Biochemist: The target is a predicted metal-sulfur cluster biosynthetic enzyme from Pyrinomonas methylaliphatogenes.

Target sequence: MIADGSEGDGMAEERGLTVEAIISALSEVYDPEYPISIVDLGLIRGVEIDGGVVRVKLTFTSLGCPCTELICDDIRARLSRIGGVKRVEIEEVFDRWDASAISRKGREVLRNLGVI

Starting antibody Fv, numbered sequentially along each chain: VH: QVQLKESGPGLVAPSQSLSITCTVSGFGFVNYYINWVRQPPEKGLEWLGMIWSDGDITYNSALKSRLSITKDNSKSQVFLKMNSLQTDDTARYYCAMEPDNEPSTYWGQGTLVTVSA VL: NIMMTQSPSSLAVSAGEKVTMSCKSSQSLLDSYFGINELAWYQQKPGQSPKLLIYWASKRASGVPDRFTGSGSGTDFTLTINSVQTEDLAVYYCHQDYSGQTFGGGTKLEIK

Predicted structure:
């Protein structure tokens, strides 16, 4: 009799730790200047899950933005609440951001709120 | 390579429900929509609704009362359910992926659903 | 609810000829803050799924030949095929995603 999978075989078997769960949590993190999430703002450039380590590639609307650490702290706090997360690694990438990175959902929200 | 494939029942009786599965593979987008679009024979395209990567859903308002879109990320699948089918719901049903900030770039081949007694 | 009107409904040309087709929306598709017209063009060849040709009114999707050119802004848009090839036989749909999504009725292109 062979009983495989007796130890959890990685994050696909852990409840709560999926790319969707990560994106949902990130969708609740906001840039202080825009009333849309950092996901809709196009700041998330990549997400990777490796055995309980969540790696997030993050950009910003401008270089040297003083709110950068606040956003990273919010990301760490939010992702750490997800079951199965052991560590959060944020890689800050300094790709040029522009308005074309804002999701279509984000553009529609900003229009409806009158901020643009 | 991004691939989408629809799987549906083929033939459905009037007044019954339609369930179609879209299986998605080969992508790594953070931000994306999965759209459902149908095309009756010899007619144009009609958008049905979409589901965002974070699970938010928007429906075509004319069809909203009959539609349900859900997904199962563990299987990389998106589901369309449509209730109260009539013969004019006969169409080829497509799923399509919008990568972030682009319209539907990746399309499945579509699955024909015929509503007939 | 944004209506999309395409004209003509069909046309036939010889290979090598220039083709233009029109798409008009019932309201402006220009998001002036972002400088984006939320207008796309799709090609559907017989028996095939739609293929994205142009988005944001004028930007060609990857792998689309330069003979396909999109133009226009606001409510009036044009797809141009500068030298039609036999493989361009298709129905062409315009599409808006400014508010909800709407496809136009299509323009059927035939090659004589």
């Amino acid at each position: 009799m062979i009983a495989d999978g007796s130890e959890g075989d990685g994050m696909a078997e852990e409840r709560g730790l999926t790319v969707e769960a990560i994106i949902s949590a990130l969708s609740e993190v906001y840039d202080p200047e825009y009333p849309i999430s950092i996901v809709d703002l196009g700041l998330i450039r990549g997400v990777e899950i490796d055995g309980g380590v969540v790696r997030v590639k993050l950009t910003f609307t401008s270089l040297g933005c003083p709110c950068t650490e606040l956003i990273c702290d919010d990301i760490r706090a939010r992702l750490s609440r997800i079951g199965g997360v052991k560590r959060v690694e944020i890689e800050e990438v300094f790709d040029r951001w522009d308005a074309s990175a804002i999701s279509r959902k984000g553009r529609e929200v900003l229009r409806n709120l009158g901020v643009i | 390579q991004v691939q989408l494939k629809e799987s549906g029942p083929g033939l459905v009786a009037p007044s019954q429900s339609l369930s179609i599965t879209c299986t998605v593979s080969g992508f790594g987008f953070v931000n994306y929509y999965i759209n459902w679009v149908r095309q009756p024979p010899e007619k144009g395209l009609e958008w049905l609704g979409m589901i965002w990567s974070d699970g938010d859903i928007t429906y075509n308002s004319a069809l909203k009362s009959r539609l349900s879109i859900t997904k199962d990320n563990s299987k990389s699948q998106v589901f369309l359910k449509m209730n109260s089918l009539q013969t004019d719901d006969t169409a080829r049903y497509y799923c399509a992926m919008e990568p972030d900030n682009e319209p539907s770039t990746y399309w499945g081949q579509g699955t024909l659903v015929t509503v007939s007694a | 609810n944004i209506m999309m009107t395409q004209s003509p409904s069909s046309l036939a040309v010889s290979a090598g000829e220039k083709v233009t087709m029109s798409c008009k929306s019932s309201q402006s598709l220009l998001d002036s803050y972002f400088g984006i017209n939320e207008l796309a063009w799709y090609q559907q060849k017989p028996g095939q799924s739609p293929k994205l040709l142009i988005y944001w009114a004028s930007k060609r999707a990857s792998g689309v030949p330069d003979r396909f050119t999109g133009s226009g802004s606001g409510t009036d848009f044009t797809l141009t095929i500068n030298s039609v090839q036999t493989e361009d036989l298709a129905v062409y749909y315009c599409h808006q995603d400014y508010s909800g999504q709407t496809f136009g009725g299509g323009t059927k292109l035939e090659i004589k």

Structural biologist: All structures and effects on binding here are computed, not measured.

Biochemist: Light-chain Tyr33, in CDR-L1, rests against the target's Ile116. Does Tyr33 to Met disrupt association?

Structural biologist: No, predicted association is unaffected. Met reaches the target's Leu110 instead, and light-chain Phe34 loses Ile116. One hydrophobic contact seems to replace another, and the starting design remains the incumbent.

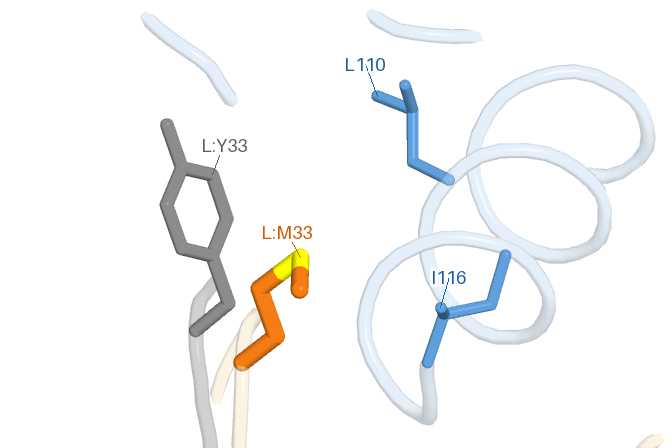
Light-chain Tyr33 to Met near Leu110 and Ile116, with the old side chain gray, the new one orange and target residues blue. Throughout, dashed lines are the polar contacts of just the one model drawn; a bond that most other predictions lack is treated as absent in the text.

Biochemist: Heavy-chain Tyr33 grazes the target's Arg104 and Lys105, and heavy-chain Asp56 salt-bridges Lys105. Do Tyr33 to Phe and Asp56 to Asn together make association less stable?

Structural biologist: Yes, it is predicted to be less stable. No reliable pose emerges, so losing the charge pair is only a possible explanation.

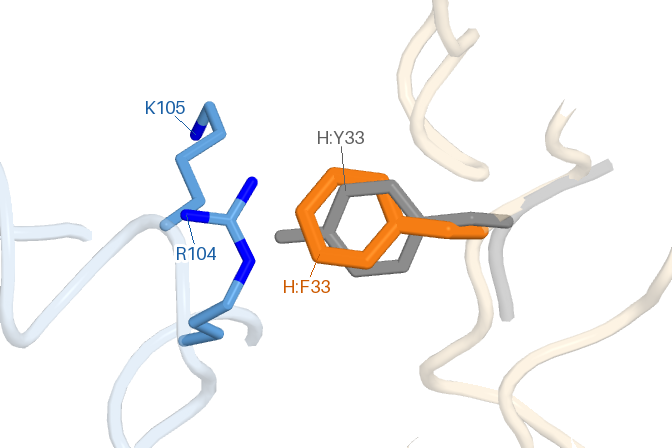
Heavy-chain Tyr33 to Phe, with the target's Arg104 and Lys105.

Biochemist: Light-chain Asp97, in CDR-L3, lies against the target's Arg104 and salt-bridges it. Is Asp97 to Gln an improvement or a regression?

Structural biologist: A predicted improvement, and the new incumbent. Gln97 keeps the packing and makes a backbone hydrogen bond to Arg104, while heavy-chain Trp52 gains the target's Arg104 and Glu108. Closer packing may outweigh the lost salt bridge.

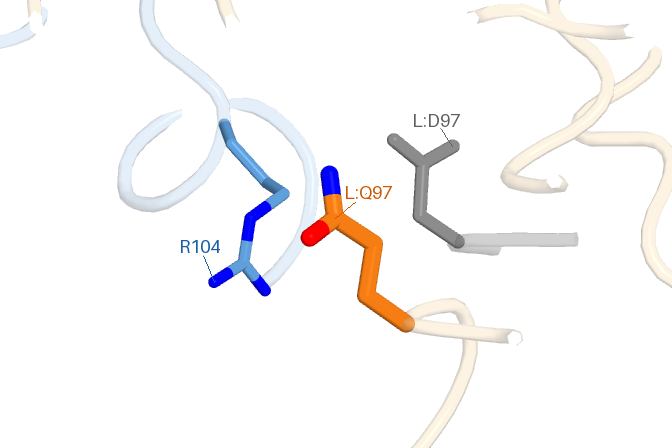
Light-chain Asp97 to Gln, with the target's Arg104.

Biochemist: Heavy-chain Asp56, in CDR-H2, pairs with the target's Lys105. Where does Asp56 to Glu land relative to the incumbent?

Structural biologist: On par in the predictions, so Asp stays. The salt bridge survives, though heavy-chain Trp52 loses the target's Glu108. Either acid apparently serves.

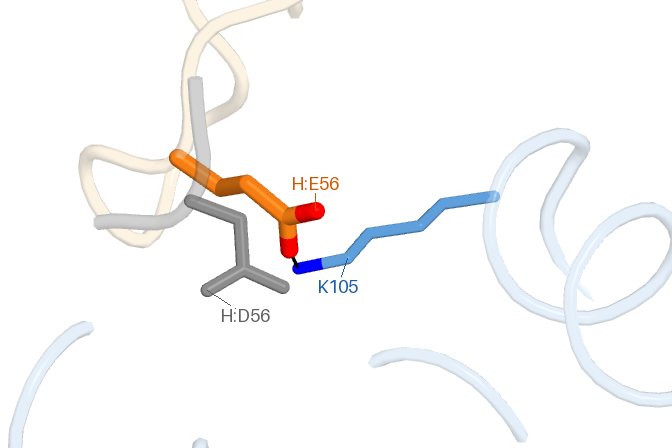
Heavy-chain Asp56 to Glu, with the target's Lys105.

Biochemist: Heavy-chain Asp54 also salt-bridges the target's Lys105, but sits near its like-charged Asp40. Does Asp54 to Arg weaken the interaction?

Structural biologist: Yes, the modelled interaction weakens greatly. Arg lies against the target's Ile23 and Ser27, hydrogen-bonding to the serine, and heavy-chain Trp52 loses Arg104 and Glu108. The new contacts probably cannot repay the lost pairing with Lys105.

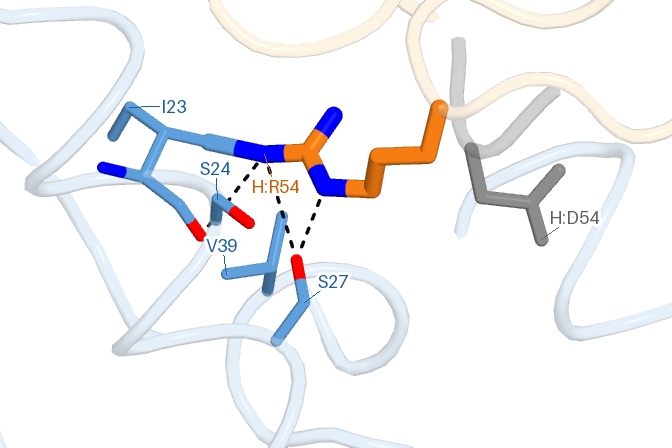
Heavy-chain Asp54 to Arg, with the old binder laid onto the new pose and the target's Ile23, Ser24, Ser27 and Val39.

Biochemist: Heavy-chain Ser53, in the same loop, only brushes the target's Ile23, Ser27 and Val39. Is Ser53 to His favourable?

Structural biologist: Yes, the predicted gain is large, and this becomes the incumbent. His packs against the target's Ile23, Val39 and Lys105 and hydrogen-bonds to Asp40. Some neighbouring contacts go, but the ring seems to fill space that serine left empty while offering the acid a polar partner.

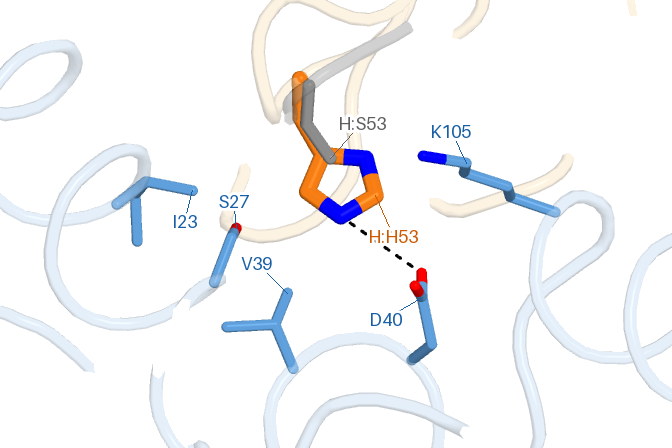
Heavy-chain Ser53 to His, with the target's Ile23, Ser27, Val39, Asp40 and Lys105.

Biochemist: Heavy-chain Gly28 has no consistent contact, while light-chain Gln97 packs and hydrogen-bonds with the target's Arg104. Do Gly28 to Gln and Gln97 to Asp disrupt association?

Structural biologist: Yes, predicted association suffers. Gln28 finds no partner, and Asp97 keeps both contacts while restoring the salt bridge. The contacts don't explain the decline, though it agrees with the earlier preference for Gln97.

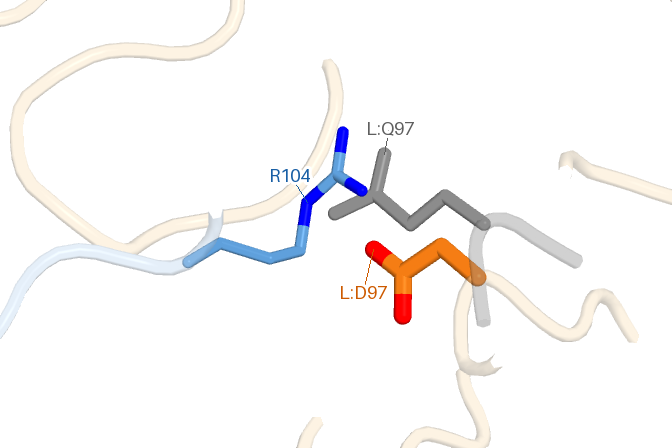
Light-chain Gln97 to Asp, with the target's Arg104.

Biochemist: Light-chain Tyr98 lies against the target's Arg111, with backbone and side-chain hydrogen bonds. Does Tyr98 to Asn make association less stable?

Structural biologist: No, computed stability is about the same, and Tyr stays. Asn hardly reaches Arg111 and several other contacts loosen, while heavy-chain Tyr33 gains the target's Lys105. The ring's contacts appear dispensable.

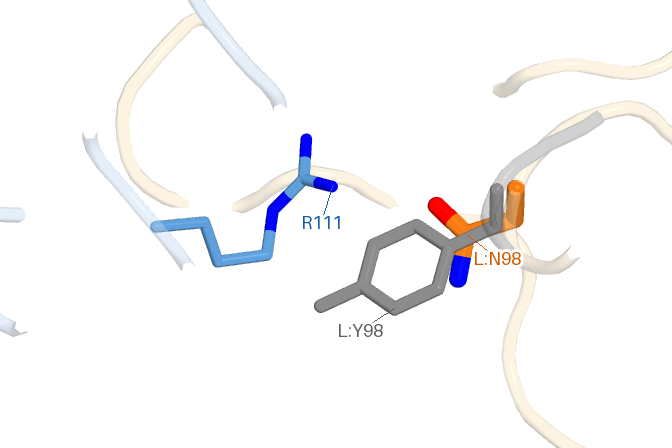
Light-chain Tyr98 to Asn, with the target's Arg111.

Biochemist: Heavy-chain Phe29 has no lasting target contact, and light-chain Gln97 holds the target's Arg104. Is Phe29 to Leu with Gln97 to Val an improvement or a regression?

Structural biologist: A large predicted regression. Val retains the Arg104 contacts and Leu makes none, but heavy-chain Phe27 loses the target's Glu20, and heavy-chain Trp52 loses Glu108. Phe29 may support CDR-H1 from within, though either substitution could be responsible.

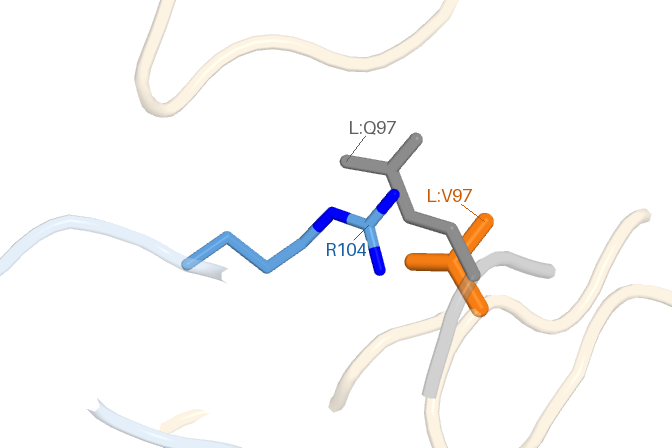
Light-chain Gln97 to Val, with the target's Arg104.

Biochemist: Heavy-chain Tyr33 now hydrogen-bonds to the backbone of the target's Lys105, which heavy-chain Asp54 packs against and salt-bridges. Where does Tyr33 to Phe with Asp54 to Ser land?

Structural biologist: Far below the incumbent in the predictions. Phe only skims Arg104 and Lys105, Ser offers Lys105 just a hydrogen bond, and heavy-chain His53 loses that lysine. A looser hold on Lys105 is a plausible cause, but the substitutions can't be separated.

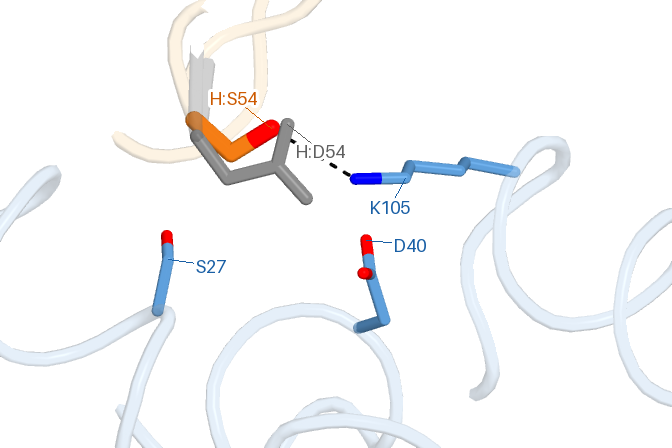
Heavy-chain Asp54 to Ser, with the target's Ser27, Asp40 and Lys105.

Biochemist: Light-chain Glu38, in CDR-L1, salt-bridges the target's Arg107. Does Glu38 to Asn weaken the interaction?

Structural biologist: Yes, it is predicted to weaken. Asn makes no stable contact, and light-chain Gln97 loses its hydrogen bond to the target's Arg104. A shorter, neutral side chain presumably cannot hold Arg107.

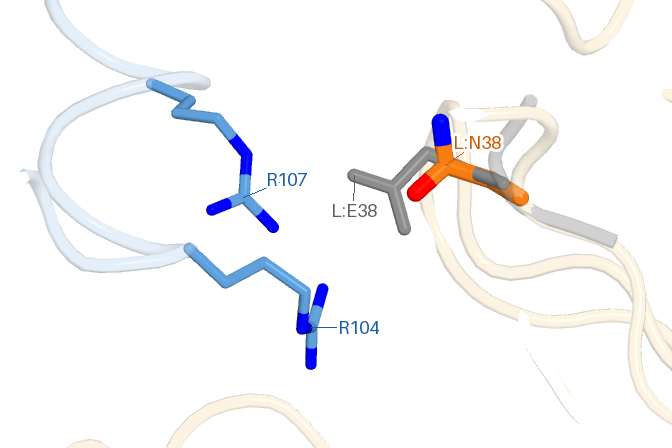
Light-chain Glu38 to Asn, with the target's Arg104 and Arg107.

Biochemist: Heavy-chain Gly28, in CDR-H1, still lacks a regular partner. Is Gly28 to Leu favourable?

Structural biologist: It is predicted to be neutral, so Gly stays. Leu finds no partner either, and heavy-chain Ser74 loses the target's Gly16. This position seems to lie outside the working interface.

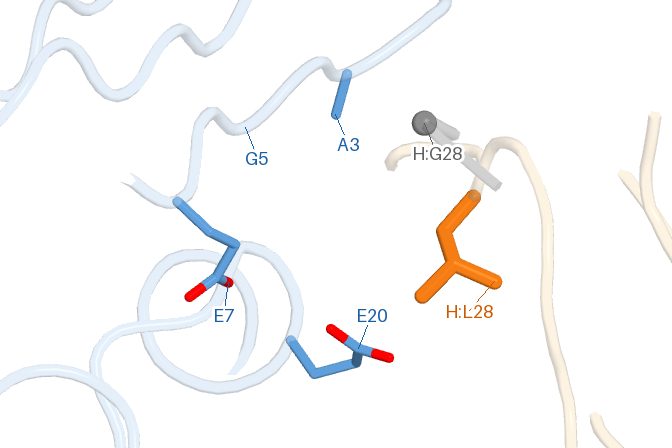
Heavy-chain Gly28 to Leu, with the target's Ala3, Gly5, Glu7 and Glu20.

Biochemist: Heavy-chain Met50, in CDR-H2, just reaches the target's Arg104. Does Met50 to Trp disrupt association?

Structural biologist: Yes, severely in the model. Trp only grazes the target's Arg104 and Glu108. New hydrogen bonds form elsewhere, but heavy-chain Tyr32, Tyr33 and Trp52 each lose a contact. The bulky ring may displace its neighbours.

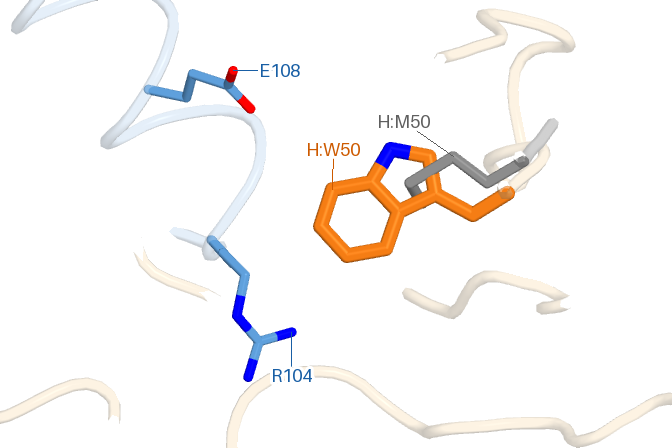
Heavy-chain Met50 to Trp, with the target's Arg104 and Glu108.

Biochemist: Heavy-chain Asp54 pairs with the target's Lys105, and light-chain Tyr33 touches its Ile116. Do Asp54 to Leu and Tyr33 to Arg make association less stable?

Structural biologist: Yes, much less stable by prediction, and the pose shifts. Leu sits against the target's Ile23 and Ser24, while Arg hydrogen-bonds to its Leu110 backbone. Both may contribute, but every replacement of Asp54 has accompanied a steep fall, suggesting that its charge matters.

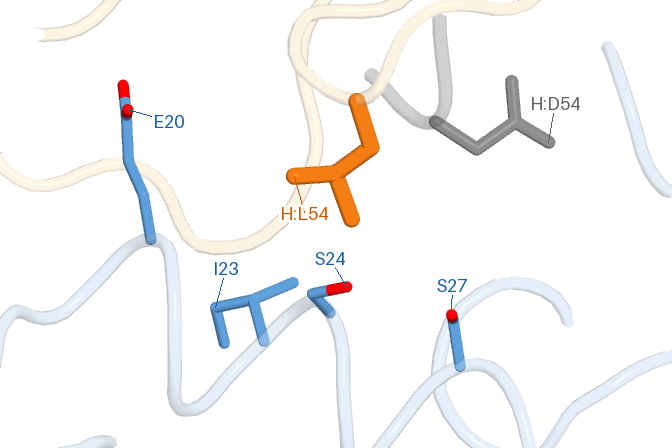
Heavy-chain Asp54 to Leu, with the old binder laid onto the new pose and the target's Glu20, Ile23, Ser24 and Ser27.

Biochemist: Heavy-chain Phe27, in CDR-H1, leans on the target's Glu20. Is Phe27 to His an improvement or a regression?

Structural biologist: Neither; it is predicted to perform on par, and Phe stays. His hydrogen-bonds to Glu20, apparently an even trade for the packing.

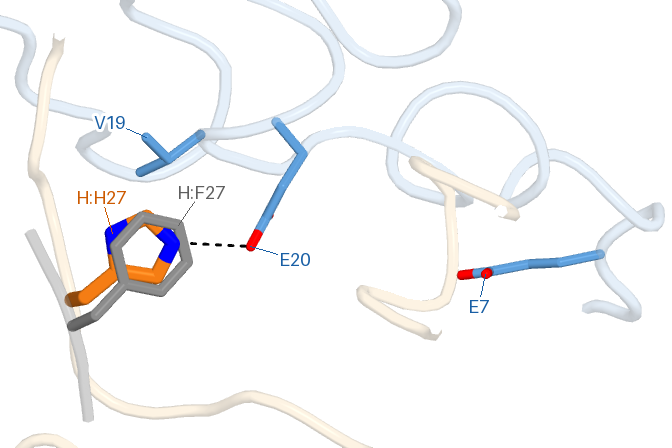
Heavy-chain Phe27 to His, with the target's Glu7, Val19 and Glu20.

Biochemist: Heavy-chain Tyr32 also presses against the target's Glu20. Where does Tyr32 to Ala land?

Structural biologist: Below the incumbent, by prediction. Ala loses contact and the pose moves, with heavy-chain Phe27 leaving Glu20 and heavy-chain His53 leaving the target's Ile23. The ring probably braces this side of the interface.

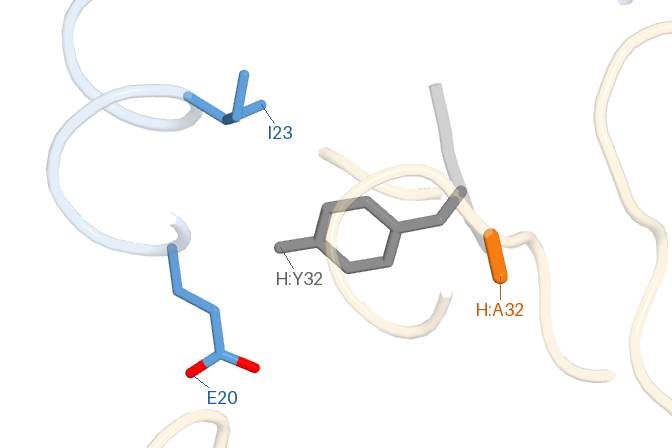
Heavy-chain Tyr32 to Ala, with the target's Glu20 and Ile23.

Biochemist: Heavy-chain Asn31 brushes the target's Val39, Asp40 and Ser103, and heavy-chain Tyr33 bonds to its Lys105 backbone. Do Asn31 to Lys and Tyr33 to Glu weaken the interaction?

Structural biologist: No, the predicted interaction tightens, giving a new incumbent. Lys only skims the target's Ile23, Val39 and Ser103, Glu has no persistent contact, and heavy-chain Tyr32 gains a hydrogen bond to the target's Glu20. Longer-range attraction might help, with Lys near Asp40 and Glu near Arg104 and Lys105, but neither substitution can claim the credit alone.

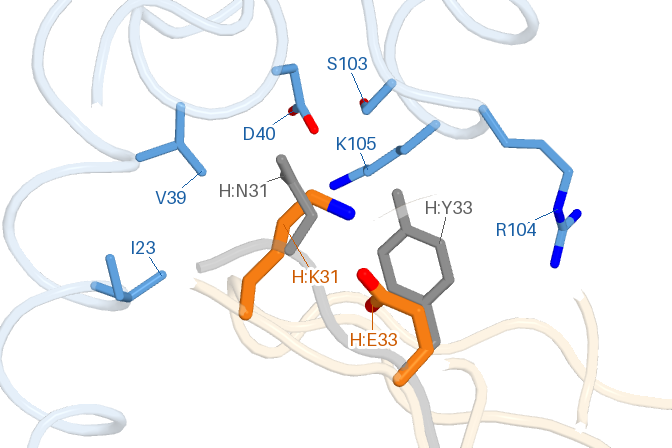
Heavy-chain Asn31 to Lys and Tyr33 to Glu, with the target's Ile23, Val39, Asp40, Ser103, Arg104 and Lys105.

Biochemist: Which design is best overall?

Structural biologist: That last one, carrying light-chain Gln97 and heavy-chain Lys31, Glu33 and His53. It is predicted to bind far better than the start, with a confidently modelled interface.

Final sequence: VH: QVQLKESGPGLVAPSQSLSITCTVSGFGFVKYEINWVRQPPEKGLEWLGMIWHDGDITYNSALKSRLSITKDNSKSQVFLKMNSLQTDDTARYYCAMEPDNEPSTYWGQGTLVTVSA VL: NIMMTQSPSSLAVSAGEKVTMSCKSSQSLLDSYFGINELAWYQQKPGQSPKLLIYWASKRASGVPDRFTGSGSGTDFTLTINSVQTEDLAVYYCHQQYSGQTFGGGTKLEIK

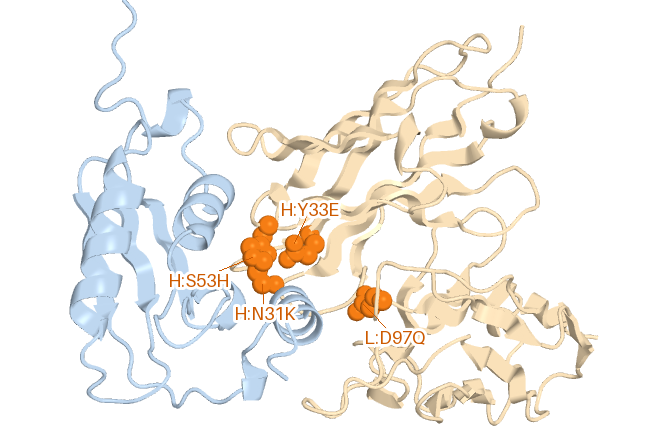
The whole final complex, with the target pale blue, the binder pale orange and side chains that differ from the start as orange spheres.

Biochemist: What does this target want from a binder?

Structural biologist: The predictions favour acids facing its basic helix: heavy-chain Asp54 and an acid at 56 for Lys105, and light-chain Glu38 for Arg107. Its Arg104 keeps a salt bridge with heavy-chain Glu98 and packs against heavy-chain Trp52, but at light-chain 97 neutral Gln does better than Asp.

Against the target's Ile23, Val39 and Asp40, they favour a hydrogen-bonding ring, heavy-chain His53, and against its Glu20 the bulk of heavy-chain Tyr32. Heavy-chain 27 and 28 and light-chain 33 and 98 each tolerate some change.

They disfavour removing the acids that meet Lys105 and Arg107, crowding heavy-chain 50 with Trp, and shrinking heavy-chain Tyr32 to Ala.